# Side-chain replacements in a helical minibinder against archease

The starting design is a 63-residue minibinder with two helices, modeled against archease from Natronococcus sp. AD5. All structures and binding effects here are computed estimates that have not been tested experimentally.

Target sequence: MSYTILDHPADVKFRTTGTTLEEAFANVVCAVANIVESENIIDQRDESSLQREIQIEAESREALLFDFLDQLILLQDLEDAVVSHAEDLTIVETENNTYTLLATIVIRPIPSGKAFLDVKAPTYSEMRIESNDEWILDAVLDI

Starting binder sequence: QSLEYDLRRVRAAIRYLRNLRRQVIRENPGDEEVIRAAFEEAFEMFFKLLAFLAERRARDAQQ

Predicted complex (target, then binder):
């Protein structure tokens, strides 16, 4: 008789708000940064930040948020870095109900030889994007 | 085969390469810059493929 003990994924849910959709999306970067920082021991004496430009096209606000989160995780994977915040984030809706997001993402490299806990993927589970008095974005990350 | 499936496979390959790069650096701590340079071409190749598939998906969504 053989068996294997499998890892169970952990999830974390966050909410961002903003007076504009752009503000709420920019705050997603800060939320991801805090999630990673709360799950890791990160040396705050990192030397310099780096900037990376991203452009995303999507057919809905929900797809835009999903792809945005995935791009943030991809940047962290490619650069061995943690996201910090977004600069100059714009979202434009085109005639074909396509959303285009442009942003500069500021990242901080992780010190050599140090690993951080992975954020594995965004999910559509429990995702909400609503606009009333302000924009509210809820999303779940698979950790 | 759907573009979403292909995007997931390419993304998984990028994460695998990142994990391998981290392991090689951990095992050779004085050689980080050389190791990152050696992996750079592979990452560029997968990133270009990911970007192509993502753009293809966006165009197909407009049909």
């Amino acid at each position: 008789m053989s068996y294997t003990i499998l890892d169970h994924p952990a999830d974390v849910k966050f909410r961002t708000t903003g007076t504009t959709l752009e503000e709420a999306f920019a705050n997603v970067v800060c939320a991801v940064a805090n999630i990673v920082e709360s799950e890791n021991i990160i040396d705050q004496r990192d030397e310099s930040s780096l900037q990376r430009e991203i452009q995303i096209e999507a057919e809905s606000r929900e797809a835009l948020l999903f792809d945005f989160l995935d791009q943030l995780i991809l940047l962290q994977d490619l650069e061995d870095a943690v996201v910090s915040h977004a600069e100059d984030l714009t979202i434009v809706e085109t005639e074909n109900n396509t959303y285009t997001l442009l942003a500069t993402i500021v990242i901080r490299p992780i010190p050599s030889g140090k690993a951080f806990l992975d954020v594995k993927a965004p999910t559509y589970s429990e995702m909400r994007i609503e606009s009333n008095d302000e924009w509210i974005l809820d999303a779940v990350l698979d950790i | 085969q759907s573009l979403e499936y292909d995007l997931r496979r390419v993304r998984a390959a990028i994460r695998y390469l990142r994990n391998l790069r981290r392991q090689v650096i951990r095992e050779n701590p004085g050689d980080e810059e050389v190791i990152r340079a050696a992996f750079e071409e592979a990452f560029e190749m997968f990133f270009k493929l990911l970007a192509f598939l993502a753009e293809r998906r966006a165009r197909d969504a407009q049909q």

The binder lies along a target helix that presents acidic Asp67, Asp70 and Asp77 beside hydrophobic Ile73, Leu74 and Leu78. Target loops add Asp80, Asp118 and Val119. The binder's first helix faces this surface with Arg11, Ile14, Arg15, Arg18, Arg21 and Arg22. Its second helix places Phe43, Phe47 and Leu50 against the leucines, flanked by Arg36 and Arg57.

Each mutant is built on and compared with the parent, meaning the best design so far. Replacements are always in the binder.

## 1. E44V

Binder Glu44, in the second helix, has no steady target contact. The predicted binding outlook for E44V is negative.

The mutant has no reliable pose, and the parent stays. Contacts do not explain the loss, though β-branched valine may suit the helix less well than glutamate.

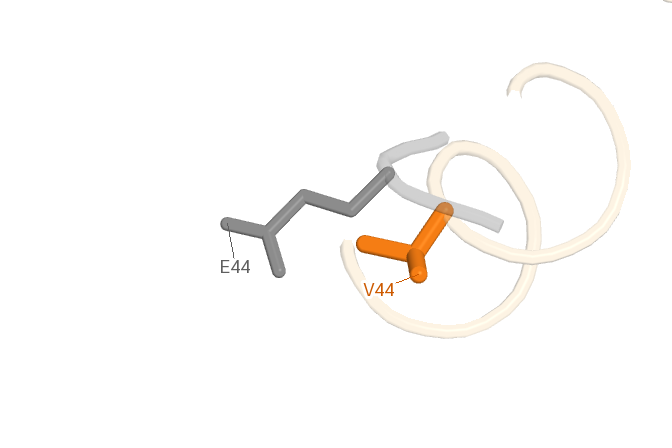
E44V with the old side chain in gray and the new in orange; target residues, blue in these close-ups, are too distant to appear here. These views use one predicted model apiece and draw its polar contacts as dashes; the text follows the consensus of the predictions, so the two can differ.

## 2. R15Y

Arg15, in the binder's first helix, forms a salt bridge with target Asp77 and a hydrogen bond to the Val119 backbone. For the R15Y mutant, predicted binding deteriorates sharply.

No dependable placement emerges. Arginine can link the target's helix and loop through its charged, hydrogen-bonding tip, a job that neutral, rigid tyrosine probably cannot do.

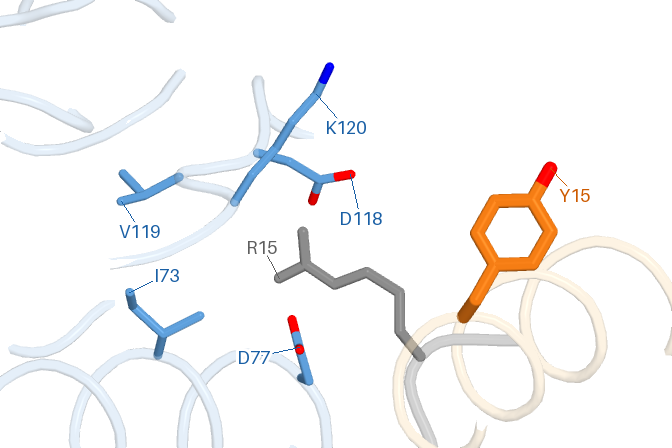
R15Y overlaid on the parent's pose, near target Asp77, Asp118 and Val119.

## 3. R22E

Further along that helix, binder Arg22 pairs with the target's loop residues Asp80 and Asp118. Modeled engagement of the target by the R22E mutant wanes drastically.

Its position on the target is uncertain. The charge reversal likely exchanges attraction to the aspartates for repulsion.

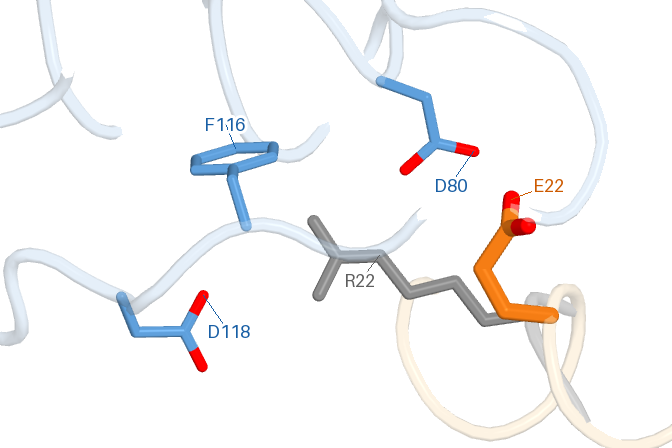
R22E overlaid on the parent's pose, near target Asp80, Phe116 and Asp118.

## 4. R21E/A42D/F52K

Binder Arg21 hydrogen-bonds to the backbone of target Asp77 and Leu78 and pairs with Asp80. Ala42 and Phe52, in the binder's second helix, make no lasting target contact. R21E/A42D/F52K is predicted to be very unfavorable for binding.

The model finds no convincing pose. Glutamate would lack arginine's hydrogen-bond donors and could repel Asp80, but the other new charges might also disturb the binder's fold, so the blame cannot be assigned.

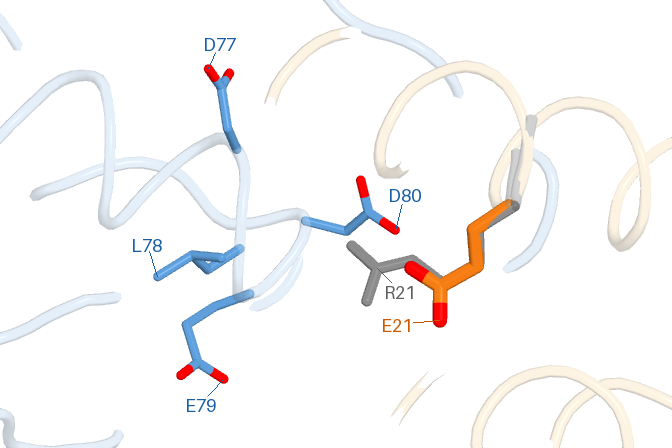
R21E overlaid on the parent's pose, near target Asp77, Leu78, Glu79 and Asp80.

## 5. R22Q

This replacement puts a neutral amide in place of binder Arg22, the partner of target Asp80 and Asp118. The computed binding outlook is strongly negative.

Again the pose is unreliable. Since glutamine fares poorly as well as glutamate, repulsion alone cannot account for both results, and the site seems to need arginine's positive charge or reach.

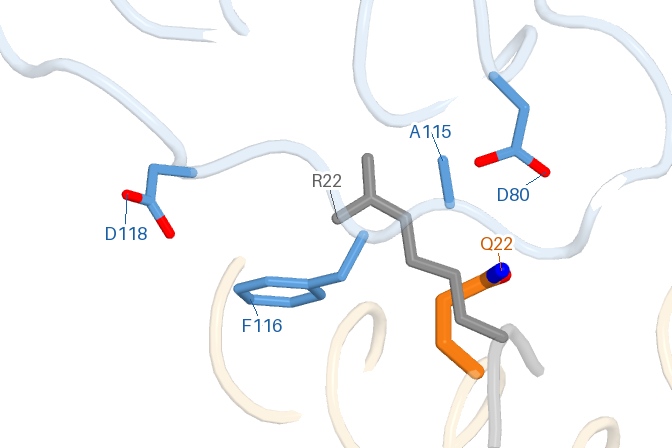
R22Q near target Asp80, Ala115, Phe116 and Asp118.

## 6. R15F/R21Y/R22A

In the parent, Arg15 contacts target Asp77 and Val119, Arg21 contacts Asp77, Leu78 and Asp80, and Arg22 contacts Asp80 and Asp118. For this mutant, binding is expected to deteriorate greatly.

No trustworthy complex results. Aromatic rings and a methyl group cannot form salt bridges, which plausibly explains the loss, although the individual effects are inseparable.

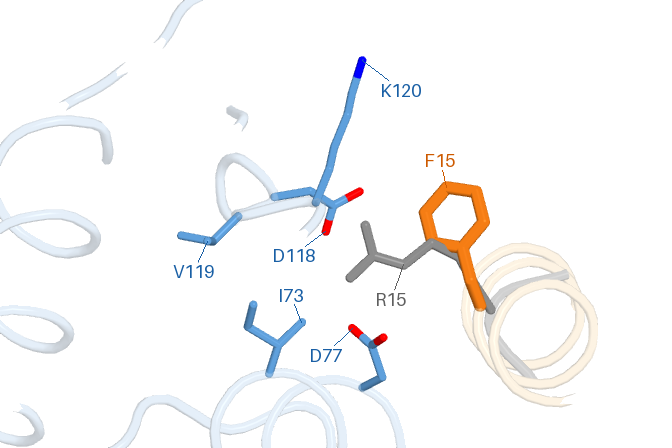
R15F overlaid on the parent's pose, near target Ile73, Asp77 and Val119.

## 7. F43T

Binder Phe43, in the second helix, rests against target Leu78. Predicted engagement of the target weakens with F43T.

The mutant lacks a well-defined pose. Threonine is small and partly polar, so it probably covers the leucine poorly, and it is also a mediocre helix former.

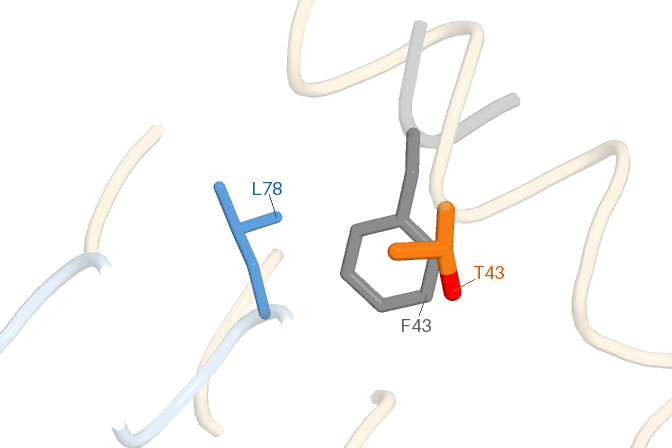
F43T beside target Leu78.

## 8. R57H

Near the end of the second helix, binder Arg57 forms a salt bridge with target Asp67. R57H is unfavorable for modeled binding.

Its placement is unresolved. Histidine is shorter and mostly uncharged at neutral pH, so it probably fails to hold this end of the interface.

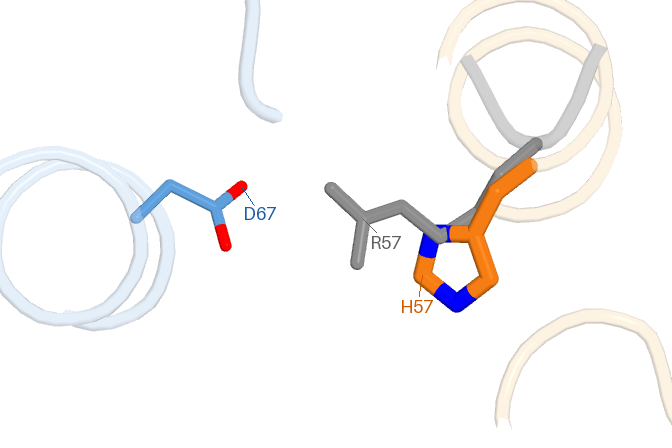
R57H overlaid on the parent's pose, beside target Asp67.

## 9. R21H/E32M/A61D

Binder Arg21 engages target Asp80 and the backbone of Asp77 and Leu78. In the second helix, Glu32 hydrogen-bonds to target Ser112, while Ala61 only grazes target Glu59. The predicted binding outlook for the combination is very poor.

No credible pose remains. Histidine may fall short of Arg21's partners, methionine gives up the polar tip facing Ser112, and aspartate brings a like charge toward Glu59. Any of these could contribute.

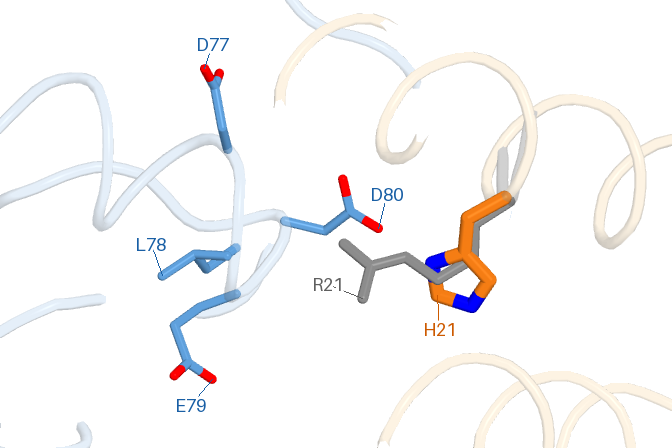
R21H overlaid on the parent's pose, near target Asp77, Leu78 and Asp80.

## 10. R15K/R21T/F47Y

Binder Arg15 links target Asp77 and Val119, Arg21 reaches Asp77, Leu78 and Asp80, and Phe47 lies against Leu74 and Leu78. For this mutant, computed binding falls steeply.

The model cannot place it with confidence. Lysine keeps the charge but has fewer hydrogen-bond donors, threonine loses charge and length, and tyrosine brings a hydroxyl to a hydrophobic patch. This does not tell us whether lysine alone would be tolerated.

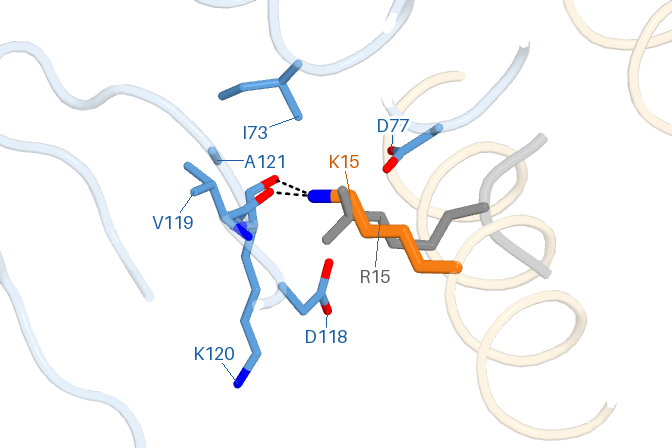
R15K near target Asp77, Asp118, Val119 and Lys120.

## 11. R18L

Binder Arg18, amid the first helix's arginines, leans on target Asp77 and forms salt bridges with it and Asp118. Engagement of the target by the R18L mutant is predicted to drop sharply.

There is no reliable pose to inspect. Leucine could mimic part of arginine's hydrocarbon stem, but it would leave the carboxylates without their charged partner, which is the likely problem.

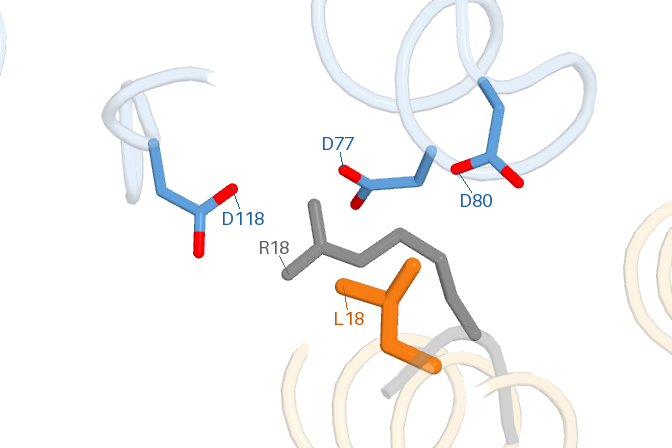
R18L overlaid on the parent's pose, near target Asp77, Asp80 and Asp118.

## 12. A58I

Ala58, near the binder's C-terminus, has no consistent target contact. A58I is computed to be highly unfavorable for binding.

The pose becomes uncertain, with no lost side-chain contact to explain why. A bulky, β-branched residue might crowd its surroundings or disturb the helix, but that is speculation.

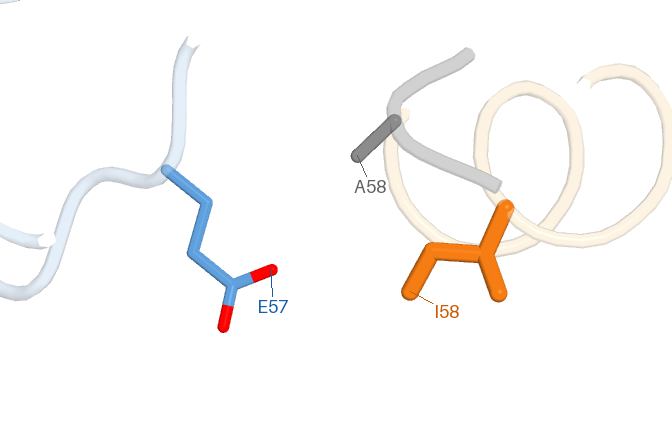
A58I overlaid on the parent's pose, near target Glu57.

## 13. F47V

Binder Phe47 sits in the second helix's hydrophobic face, touching target Leu74 and Leu78. The predicted binding outlook for F47V is positive, and it becomes the parent.

Val47 touches only Leu78. Elsewhere, binder Arg22 loses its salt bridge to target Asp118 and settles against Phe116. A smaller, still nonpolar side chain may let the helices seat more comfortably, though the contacts alone do not establish that.

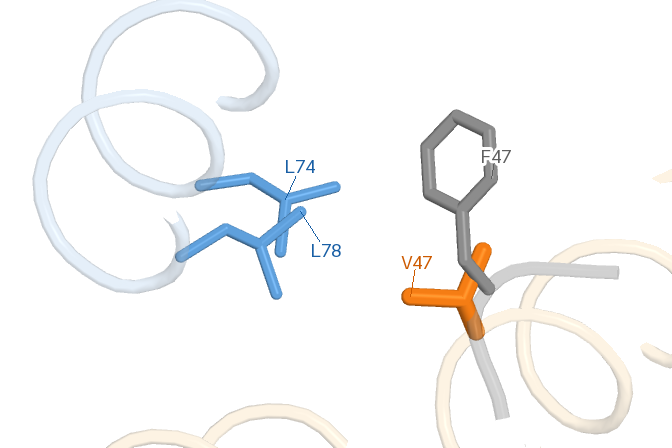
F47V beside target Leu74 and Leu78.

## 14. N19D

Binder Asn19 lies between Arg18 and Arg22 along the first helix and has no steady target contact. For the N19D mutant, predicted binding improves, so the new parent carries N19D/F47V.

Asp19 makes no steady target contact either, so any explanation is indirect. Its carboxylate might help organize neighboring binder arginines or offset their mutual repulsion.

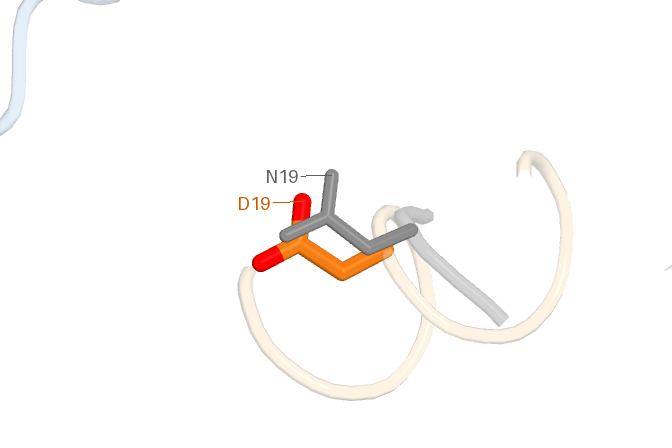
N19D, with no target residue close enough to draw.

## 15. R11I/R22Q/R36Y

In the current parent, Arg11 pairs with target Asp70 and Asp77 and touches Leu74. Arg22 pairs with Asp80 and rests on Phe116, while Arg36, from the second helix, packs and pairs with Asp80. Modeled engagement by this mutant wanes severely.

No dependable pose is found, probably because so much charge complementarity disappears. R22Q was already very damaging alone in the starting design, so this says little about Arg11 or Arg36 individually.

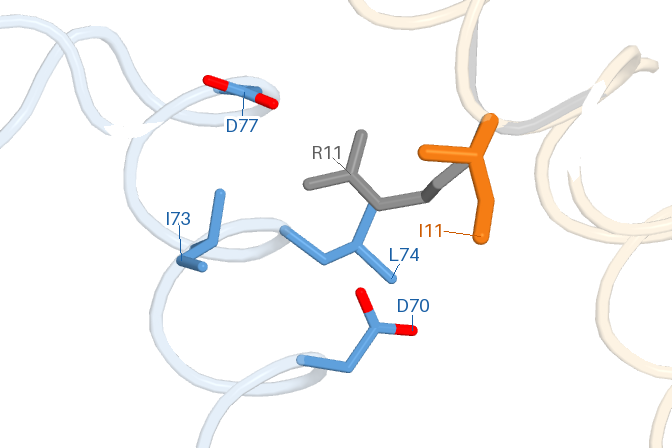
R11I overlaid on the parent's pose, near target Asp70, Ile73, Leu74 and Asp77.

## 16. R57L

Binder Arg57 still forms its salt bridge with target Asp67 in this parent. R57L is unfavorable for predicted binding and is not kept.

The binder shifts, and Leu57 lands on target Phe66 and Tyr124. Binder Arg8 gains a salt bridge to target Asp142, and Arg11 meets Ala121 and Pro122. However, Arg11 leaves Leu74, and Arg11 and Arg15 lose their pairing with Asp77. Together with R57H, this suggests that the Asp67 salt bridge helps keep the binder in register.

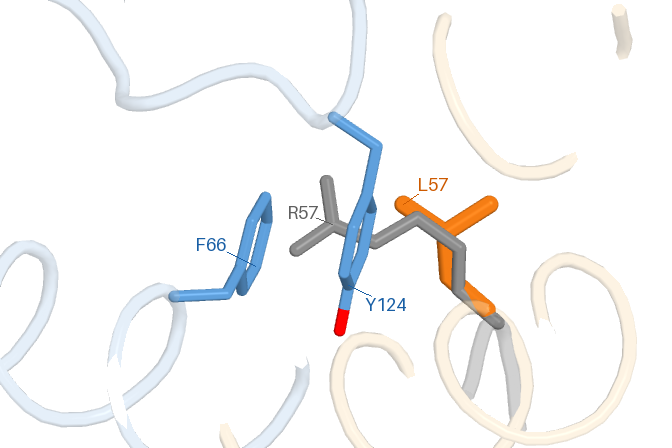
R57L near target Phe66 and Tyr124, with the parent overlaid on the mutant's pose.

## 17. V34A

Val34, early in the binder's second helix, makes no persistent target contact. The computed binding outlook for V34A is about neutral, and the parent is retained.

Ala34 likewise stays off the target. Binder Arg11 gains a hydrogen bond to the target's Ile73 backbone, without an evident net benefit. Valine's extra bulk appears dispensable here.

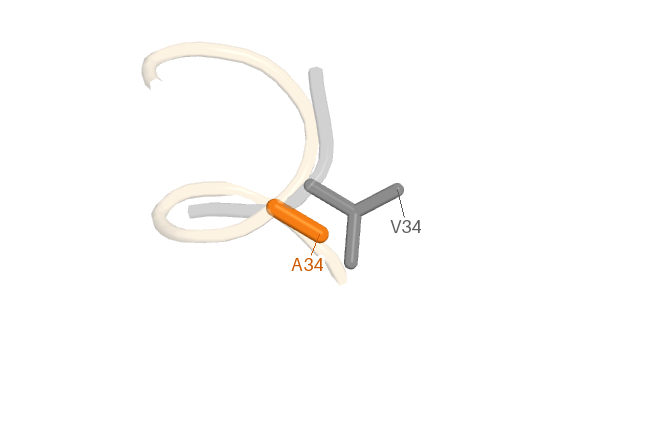
V34A, with no target residue close enough to draw.

## 18. E40A/A51D/D60E

Binder Glu40, Ala51 and Asp60 are spread along the second helix, and none contacts the target steadily. For this mutant, binding is predicted to improve, and all three replacements are carried forward.

The new residues also lack steady target contacts, so the interface offers no direct explanation. Better helix propensity at positions 40 and 60 or a redistribution of surface charge could help, but no single replacement can take the credit.

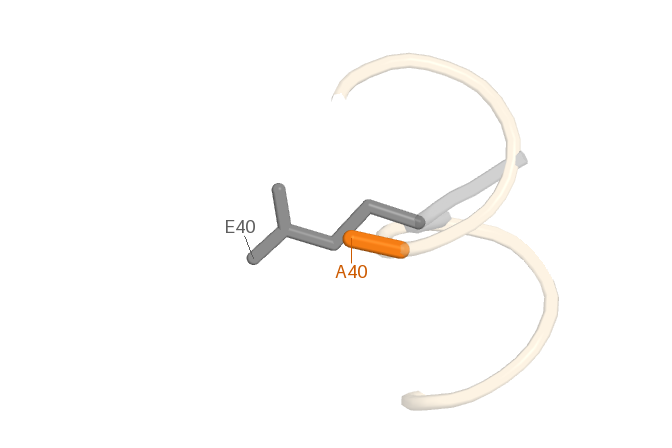
E40A, with no target residue close enough to draw.

## What the predictions favor for this target

The best design overall is N19D/E40A/F47V/A51D/D60E. Its predicted binding is far better than that of the starting design, and its interface is modeled with confidence.

Final binder sequence: QSLEYDLRRVRAAIRYLRDLRRQVIRENPGDEEVIRAAFAEAFEMFVKLLDFLAERRAREAQQ

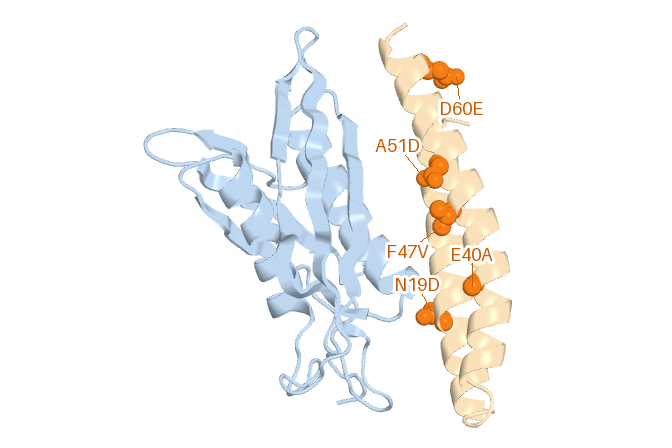
The final complex, with the target in pale blue, the binder in pale orange and side chains that differ from the start as orange spheres.

The predictions favor long, positively charged side chains facing the target's aspartates. In the final model, binder Arg11 pairs with Asp70 and Asp77, Arg15 and Arg18 with Asp77 and Asp118, Arg21, Arg22 and Arg36 with Asp80, and Arg57 with Asp67. Arg11, Arg15 and Arg21 also hydrogen-bond to the target backbone. Single replacements support arginine at 15, 18, 22 and 57, whereas the evidence for 11, 21 and 36 comes only from contacts and combined changes.

The target's leucines call for nonpolar partners: binder Ile14 and Leu50 on Leu74, and Phe43 and Val47 on Leu78. The preferred size depends on position, with phenylalanine favored over threonine at 43 but valine over phenylalanine at 47.

The models argue against neutralizing or reversing the interface arginines, even where a hydrophobic replacement finds new contacts. Positions without steady target contacts also matter: Asp19 and the Ala40/Asp51/Glu60 combination are favored, while valine at 44 and especially isoleucine at 58 are best avoided.